User: The target is ATP synthase F1 subunit epsilon from Bacteroidota: MILKVISAQGILFQGEVDSVTLPGTEGEFTVLRNHASLISTLEPGTVTYHHDGRSGEVQVNGGIVDVDNNVVSVCIY

The starting nanobody, numbered sequentially along its chain, is: EVQVVESGGGLVQPGGSLRLSCAASGFDVSKFIAGMAWYRQAPGNQHERVAIILLYDYTKYPDSVKGRFTISRDNAKNTGYLQMNSLKSEDTAVYYCARILINRATGKPSYYWGQGTQVTVSS

In silico complex, binder last:
């Protein structure tokens, strides 16, 4: 599964991940492989991702997420 | 009232090109984050998203069309485009433009569809 985090200044993160946890407007949610397609907004908070036992975080001041075909694209404010 | 109208479809030989247009009106950009996507449907198949454009003109394509299709938009004209190059017979479908209005307060998307435009790739 691919995660991309995009800002007005460019791509902040792009890489293969096993899971992504996102601060959705209606609550935190986790995306795994083969997650159904969705588009939603994010609240200010933390995007957390995991790959091969390693993890990372991106602080966001809101944004939009598009999940489709094992690509998670997060456009942040 | 939101209106979405596609145009530019037609019959083309394999290897050819078409440019689809998506004109829209009737929505208030101050209350919504506006995205745009193109979908296609061949008879007996489910809808397939072939392109999306989001914030910062960030774009996504499935592998089936990547490198051949390009989504773009002209916000001043409230019009989107799909440039389709190197067309193949498997690209034959009705193509639909979707305007995706994401409510800033709730985060919920609303989709507004055009009537569709037929693209036929045949020798």
């Amino acid at each position: 599964m691919i995660l991309k985090v995009i800002s007005a200044q460019g791509i902040l993160f792009q890489g293969e991940v096993d899971s992504v946890t996102l601060p959705g407007t209606e609550g935190e949610f986790t995306v795994l492989r083969n997650h159904a397609s969705l588009i939603s907004t994010l609240e200010p908070g933390t995007v957390t991702y995991h790959h091969d036992g390693r993890s990372g975080e991106v602080q966001v001041n809101g944004g939009i997420v598009d999940v489709d075909n094992n690509v998670v694209s997060v456009c942040i404010y | 009232e939101v209106q979405v109208v596609e145009s530019g479809g037609g019959l083309v030989q394999p290897g050819g090109s078409l440019r689809l247009s998506c004109a829209a009106s009737g929505f208030d950009v101050s209350k919504f984050i506006a995205g745009m996507a193109w979908y296609r449907q061949a008879p007996g198949n489910q809808h397939e998203r072939v392109a999306i454009i989001l914030l910062y003109d960030y774009t996504k394509y499935p592998d089936s069309v990547k490198g051949r299709f390009t989504i773009s938009r002209d916000n001043a004209k409230n019009t989107g485009y799909l440039q389709m190059n190197s067309l193949k017979s498997e690209d034959t479908a009705v193509y639909y433009c979707a305007r995706i209005l994401i409510n800033r307060a709730t985060g919920k998307p609303s989709y507004y569809w055009g009537q569709g435009t037929q693209v036929t790739v045949s020798s």

Model: All structures and binding effects here are inferred by computation, not measured.

User: Would K108F be a gain or a loss for binding?

Model: Neither, by prediction, so the starting design remains the incumbent. Binder K108, in CDR3, forms a salt bridge with target E26, while phenylalanine finds no lasting partner. That bridge appears to contribute little.

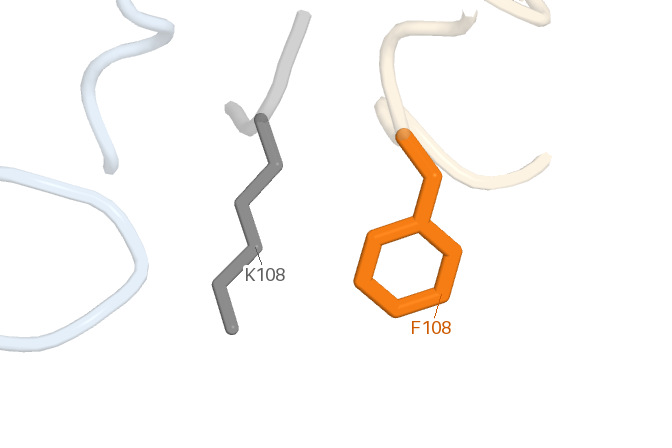
K108F, with the old binder overlaid on the new pose and no target residue near enough to draw; close-ups show old side chains gray, new ones orange and target residues blue. In every panel, a dashed line is a polar contact in that particular model; some don't hold up in repeat predictions, and the text doesn't count them.

User: Would a candidate with Y56F and K108V outcompete the incumbent?

Model: No, it is predicted to lose. In CDR2, F56 still lies against target S7, A8, C75 and I76, but lacks tyrosine's hydrogen bond to the I76 backbone. V108 gives up the bridge to target E26. Since that bridge seems dispensable, the missing hydroxyl is the likelier cause, though this pair does not isolate it.

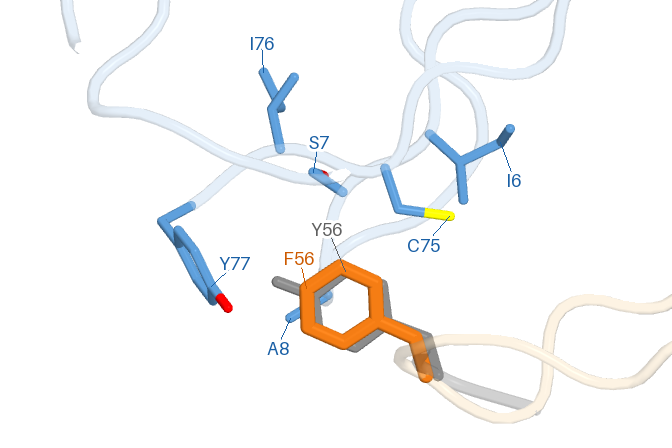
Y56F beside target S7, A8, C75 and I76.

User: Does I52F leave affinity intact?

Model: Yes, predicted affinity is about the same, and the incumbent stays. Binder I52 in CDR2 only grazes target I39 and D66. Phenylalanine rests against both, and binder L54 gains contact with target I64, but the extra contact brings no evident benefit.

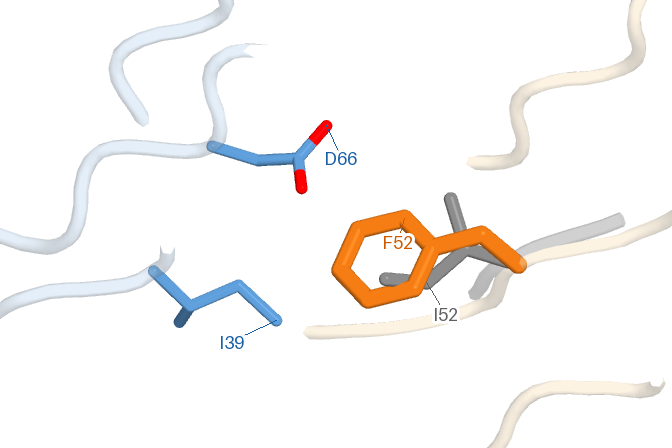
I52F beside target I39 and D66.

User: Is the L54P candidate going to bind worse?

Model: Yes, far worse in the prediction. Binder L54 in CDR2 touches target C75, and with proline no reliable bound arrangement emerges. Proline restricts the backbone and removes an amide hydrogen, so it may distort this loop.

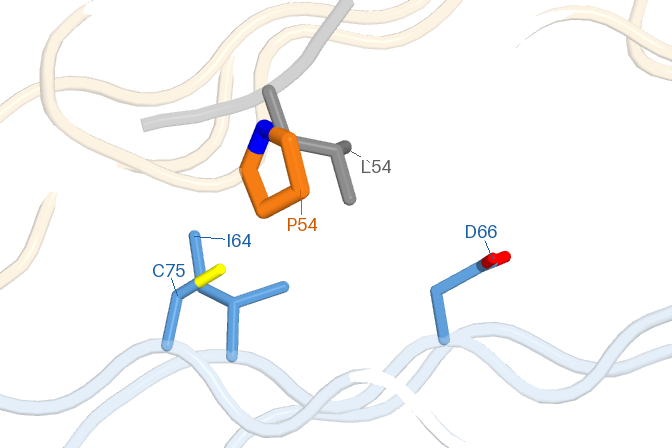
L54P with target I64, D66 and C75.

User: I'm deciding whether to order I100Q. Does it bind better or worse than the incumbent?

Model: Worse; predicted binding drops sharply. In CDR3, glutamine makes fuller contact with target I39 than isoleucine does, but binder K60 loses its hydrogen bond to the target D66 backbone, and binder K108 its bridge to target E26. A polar amide probably suits this greasy spot poorly.

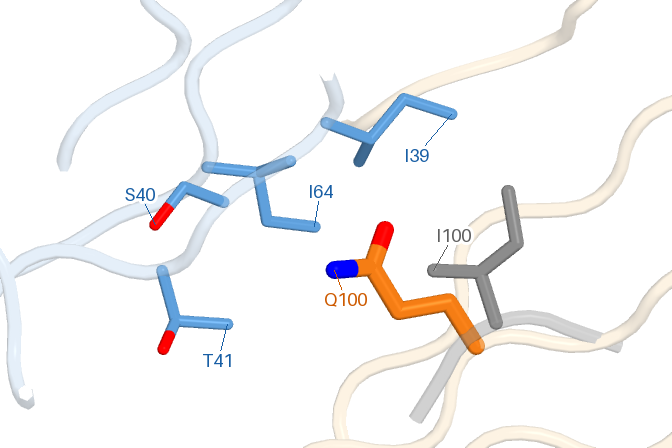
I100Q near target I39, S40, T41 and I64, with the old binder overlaid on the new pose.

User: Does Y56V weaken or strengthen the association?

Model: It is predicted to weaken it. Of tyrosine's contacts, valine keeps only target A8, and the backbone hydrogen bond disappears. Binder Y58 also loses touch with target K4. A short, branched side chain seems unable to span the surface that the ring covers.

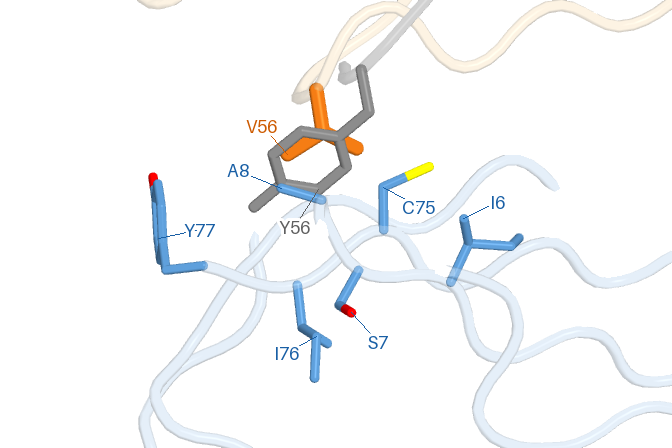
Y56V with target S7, A8, C75 and I76.

User: Would I33R be a gain or a loss?

Model: A predicted gain, making this candidate the incumbent. In CDR1, I33 touches target I64 and Y77, whereas arginine keeps only Y77. Elsewhere, binder I52 settles against target I39, and binder P109 against target T41. Arginine can pair favorably with an aromatic ring while tolerating water, which may help, as may the added contacts.

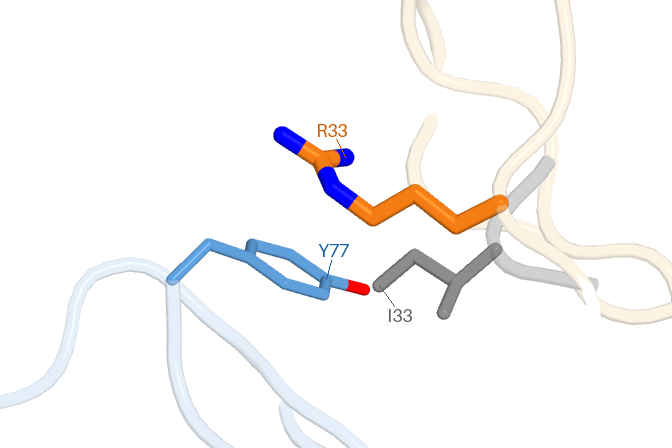
I33R beside target Y77, with the old binder overlaid on the new pose.

User: Would I100T outcompete this incumbent?

Model: No, it is expected to lose badly. Binder I100 now rests on target I39, while threonine merely brushes target I64. Binder K60 also loses its packing and backbone hydrogen bond with target D66. As with glutamine, added polarity at this position seems to unsettle other contacts.

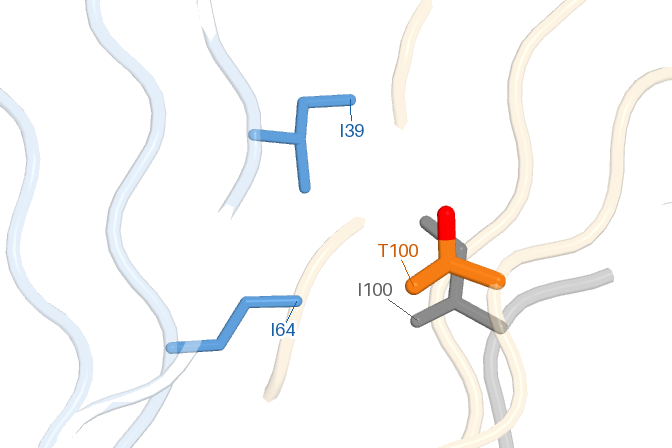
I100T with target I39 and I64.

User: Does I102N leave affinity intact?

Model: No, computed affinity drops. In CDR3, I102 contacts target T41 and I64; asparagine keeps T41 and trades I64 for a hydrogen bond to target Y77. Binder G107 gains a backbone hydrogen bond to target T25, and binder P109 shifts from target T41 to I39 and S40. Binder I52 and Y56 lose target I39 and C75, respectively. The new bonds apparently cannot repay the lost nonpolar packing.

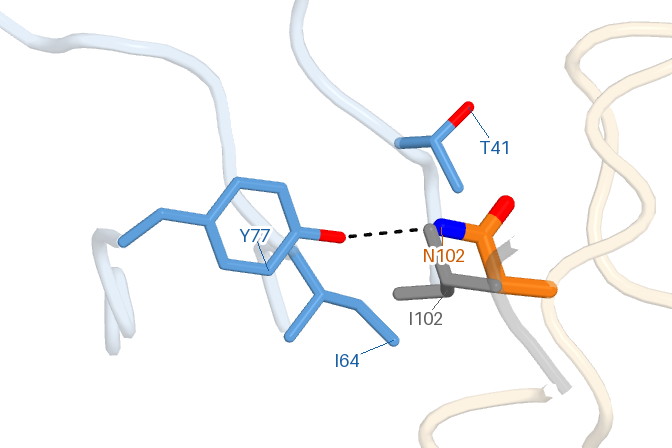
I102N among target T41, I64 and Y77.

User: Is Y56Q going to bind worse?

Model: Yes, it is modelled as much worse. Glutamine retains the hydrogen bond to the target I76 backbone and contact with target I6, S7 and A8, but no longer nestles against C75 and I76. The bond alone seems insufficient without the ring. The contacts do not explain why the penalty is larger than for valine.

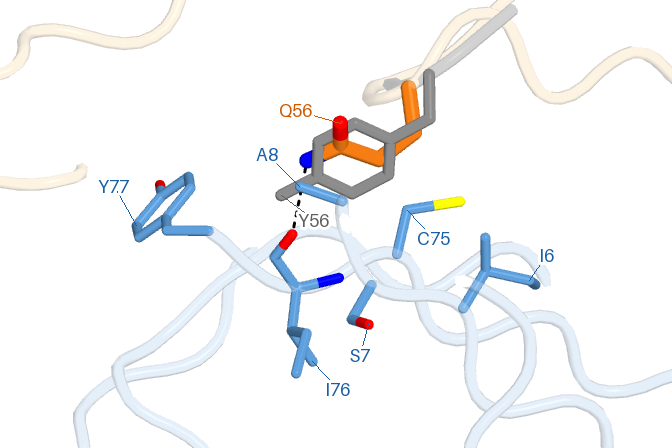
Y56Q with target I6, S7, A8, C75 and I76.

User: I'm considering ordering I102V with Y111I. Does that candidate bind better or worse?

Model: Better; predicted binding improves, and both CDR3 changes enter the incumbent. V102 preserves the contacts with target T41 and I64 using a smaller nonpolar side chain. Binder Y111 only skims target I39, and I111 has no persistent contact. Binder K60 loses its hydrogen bond to the target D66 backbone. These contacts do not account for the gain, and neither change can be credited alone.

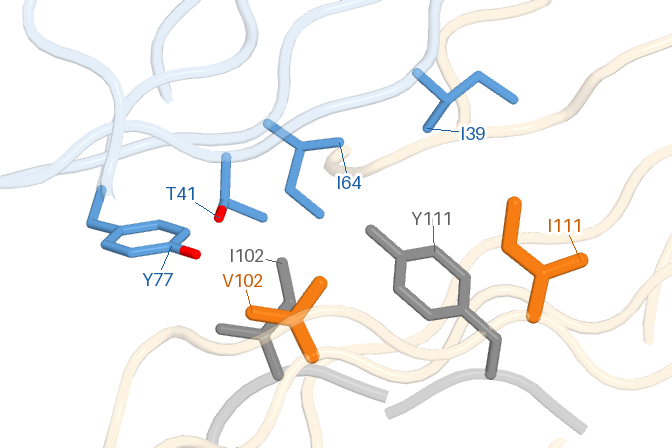
I102V and Y111I with target I39, T41, I64 and Y77.

User: Do R33W and Y56A together weaken or strengthen the association?

Model: They weaken it greatly in the prediction, leaving no dependable placement on the target. In the incumbent, R33 touches target Y77, and Y56 spans target I6, S7, A8, C75 and I76. Alanine removes both ring and hydroxyl, a plausible cause given the other changes at 56, but tryptophan may contribute.

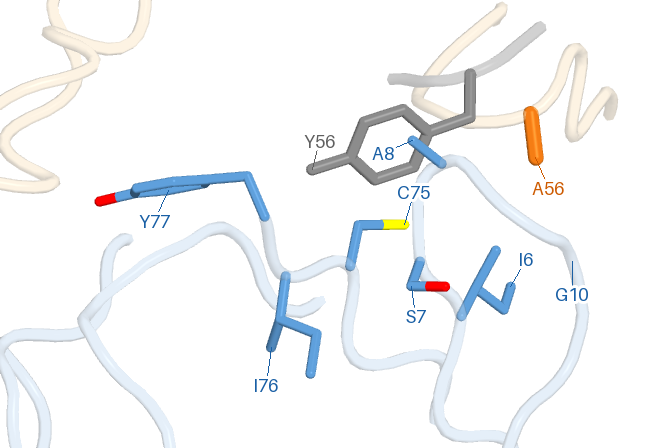
Y56A with target I6, S7, A8, C75 and I76.

User: Would P109I be a gain or a loss?

Model: A computed gain, and it is carried into the incumbent. In CDR3, P109 touches only target T41, whereas isoleucine lies along I39, S40 and T41. Its branched hydrocarbon probably covers this target strand more fully, and releasing proline's backbone constraint may also help.

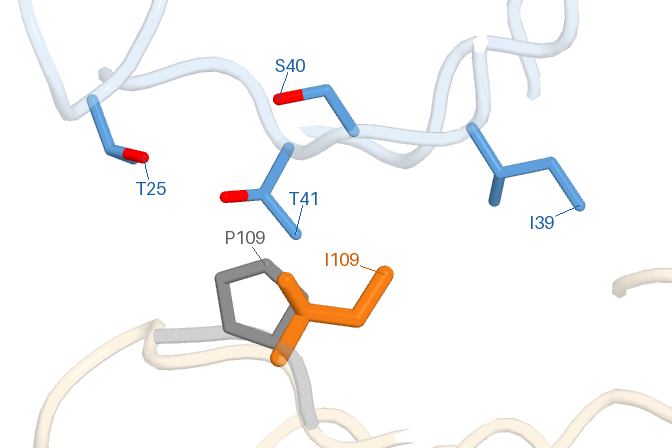
P109I with target T25, I39, S40 and T41.

User: Would L55Y with G107S outcompete the incumbent?

Model: No, it is predicted to fall far behind. In CDR2, L55 fits against target I64, C75 and Y77. Tyrosine loses I64, as does binder V102. In CDR3, S107 keeps the backbone hydrogen bond that glycine now makes to target T41. That points toward the bulky ring, although serine cannot be cleared.

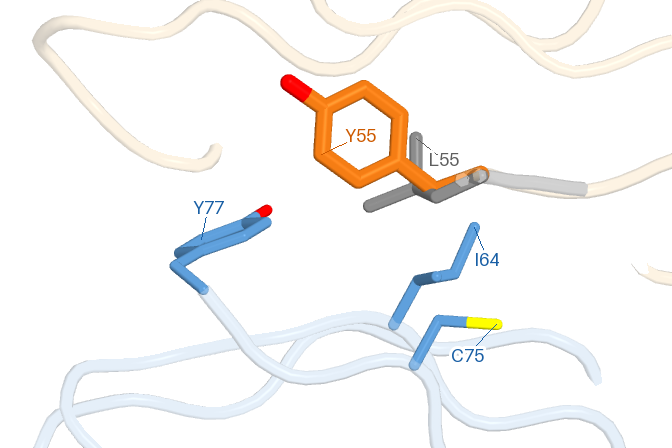
L55Y with target I64, C75 and Y77.

User: Do R33Y and L55F leave affinity intact?

Model: No, expected affinity falls steeply. Y33 still touches target Y77, and F55 keeps leucine's partners. However, binder Y56 loses target C75, binder V102 loses target I64, and binder I109 loses target S40. A ring at 55 may push its neighbors out of place, but the two changes are not separated here.

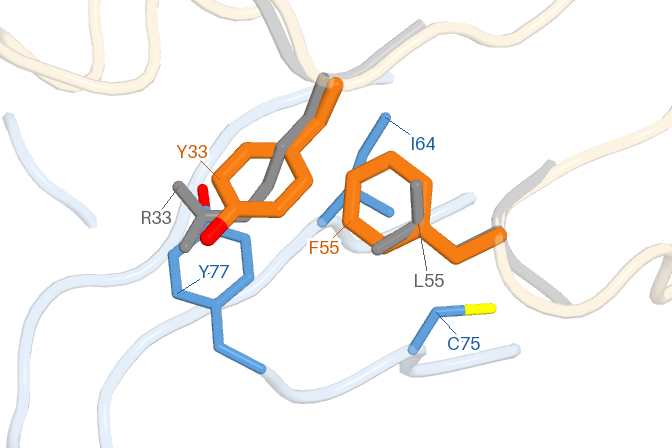
L55F and R33Y with target I64, C75 and Y77.

User: Is L55K going to bind worse?

Model: Yes, far worse by prediction, with no convincing bound structure. Lysine would bring a charge into the largely nonpolar patch that leucine occupies at target I64, C75 and Y77. Stripping water from that charge is probably costly.

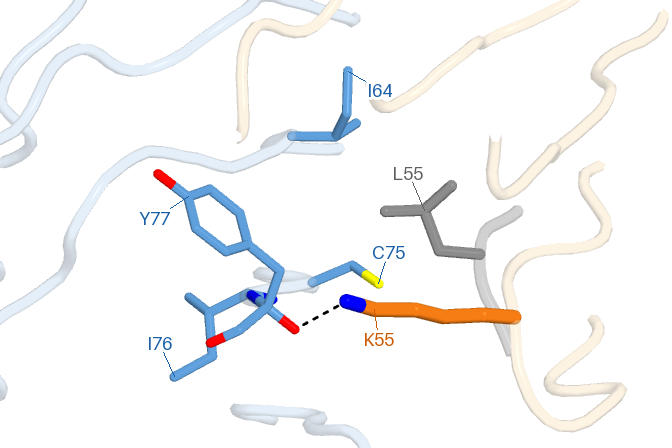
L55K with target I64, C75, I76 and Y77.

User: If I order V102E, should I expect better or worse binding?

Model: Worse; modelled binding drops heavily. Glutamate keeps target T41 and both touches and hydrogen-bonds to target Y77, but gives up valine's contact with target I64. Asparagine makes a similar unfavorable trade, and a charge beside this nonpolar surface may add to the cost.

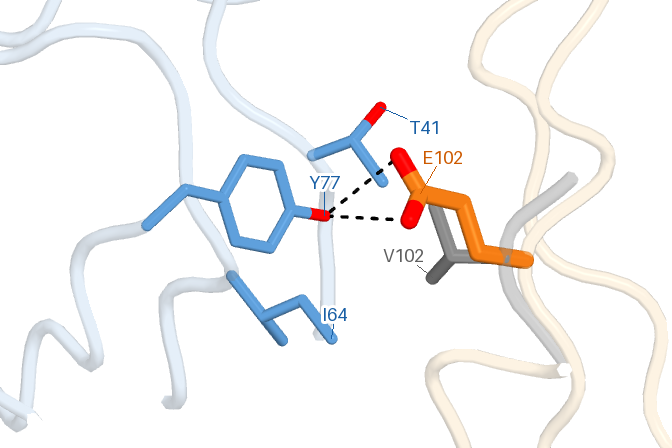
V102E among target T41, I64 and Y77.

User: Does Y58P with G107L weaken or strengthen the association?

Model: It is predicted to weaken it severely, and no trustworthy complex emerges. In CDR2, Y58 covers target K4, I6, S73 and C75 and hydrogen-bonds to S73, while the binder's G107 backbone bonds to target T41. Proline removes the aromatic ring, and leucine reduces backbone freedom at 107, so either could be responsible.

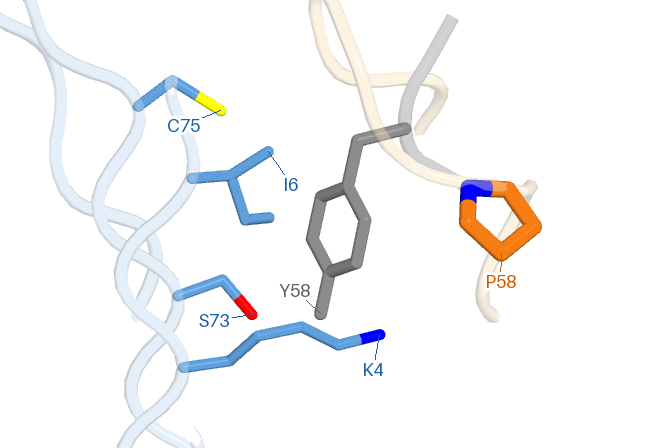
Y58P with target K4, I6, S73 and C75.

User: Would Y58T be a gain or a loss?

Model: A large predicted loss. Threonine only just reaches target I6 and C75, forfeiting tyrosine's broad packing and its hydrogen bond to target S73. Binder I109 loses target S40, and although binder K60 regains its bond to the target D66 backbone, that does not compensate. A hydroxyl apparently achieves little here without the ring's reach.

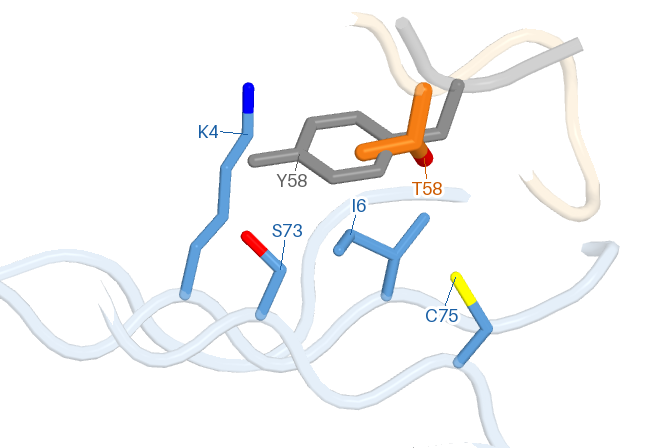
Y58T with target K4, I6, S73 and C75.

User: Which design is best overall?

Model: The incumbent carrying I33R, I102V, P109I and Y111I is predicted to bind far better than the start, with a confidently modelled interface: EVQVVESGGGLVQPGGSLRLSCAASGFDVSKFRAGMAWYRQAPGNQHERVAIILLYDYTKYPDSVKGRFTISRDNAKNTGYLQMNSLKSEDTAVYYCARILVNRATGKISIYWGQGTQVTVSS

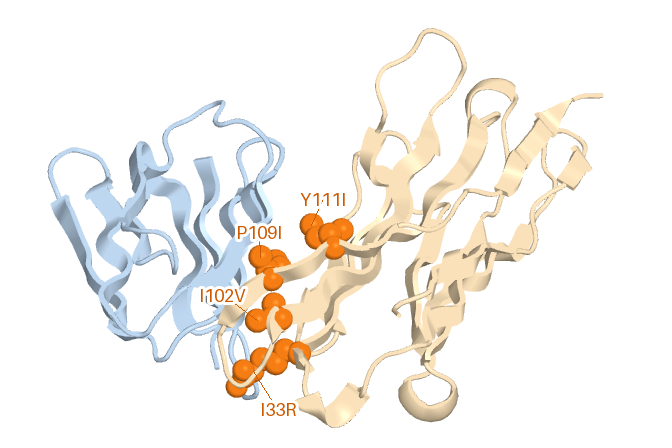
The whole final complex, with the target pale blue, the binder pale orange and side chains that differ from the start as orange spheres.

User: What does this target want from a binder?

Model: The predictions favor close packing across its strands, much of it from CDR2. They favor tyrosine at binder 56 and 58, combining broad ring contact with hydrogen bonds to the target's I76 backbone and S73, and leucine at binder 54 and 55, around target C75. Binder R49 and K60 form salt bridges with target D66, and R49 also with target D68, though no candidate changes either.

In CDR3, they favor branched nonpolar side chains: I100 on target I39, V102 on target T41 and I64, and I109 along target I39 to T41. In CDR1, arginine is preferred over isoleucine at 33, beside target Y77. Binder 52 and 108 each tolerate phenylalanine.

The predictions argue against polar or charged residues at binder 100 and 102, lysine and probably aromatic rings at 55, proline at 54, and replacing either Y56 or Y58.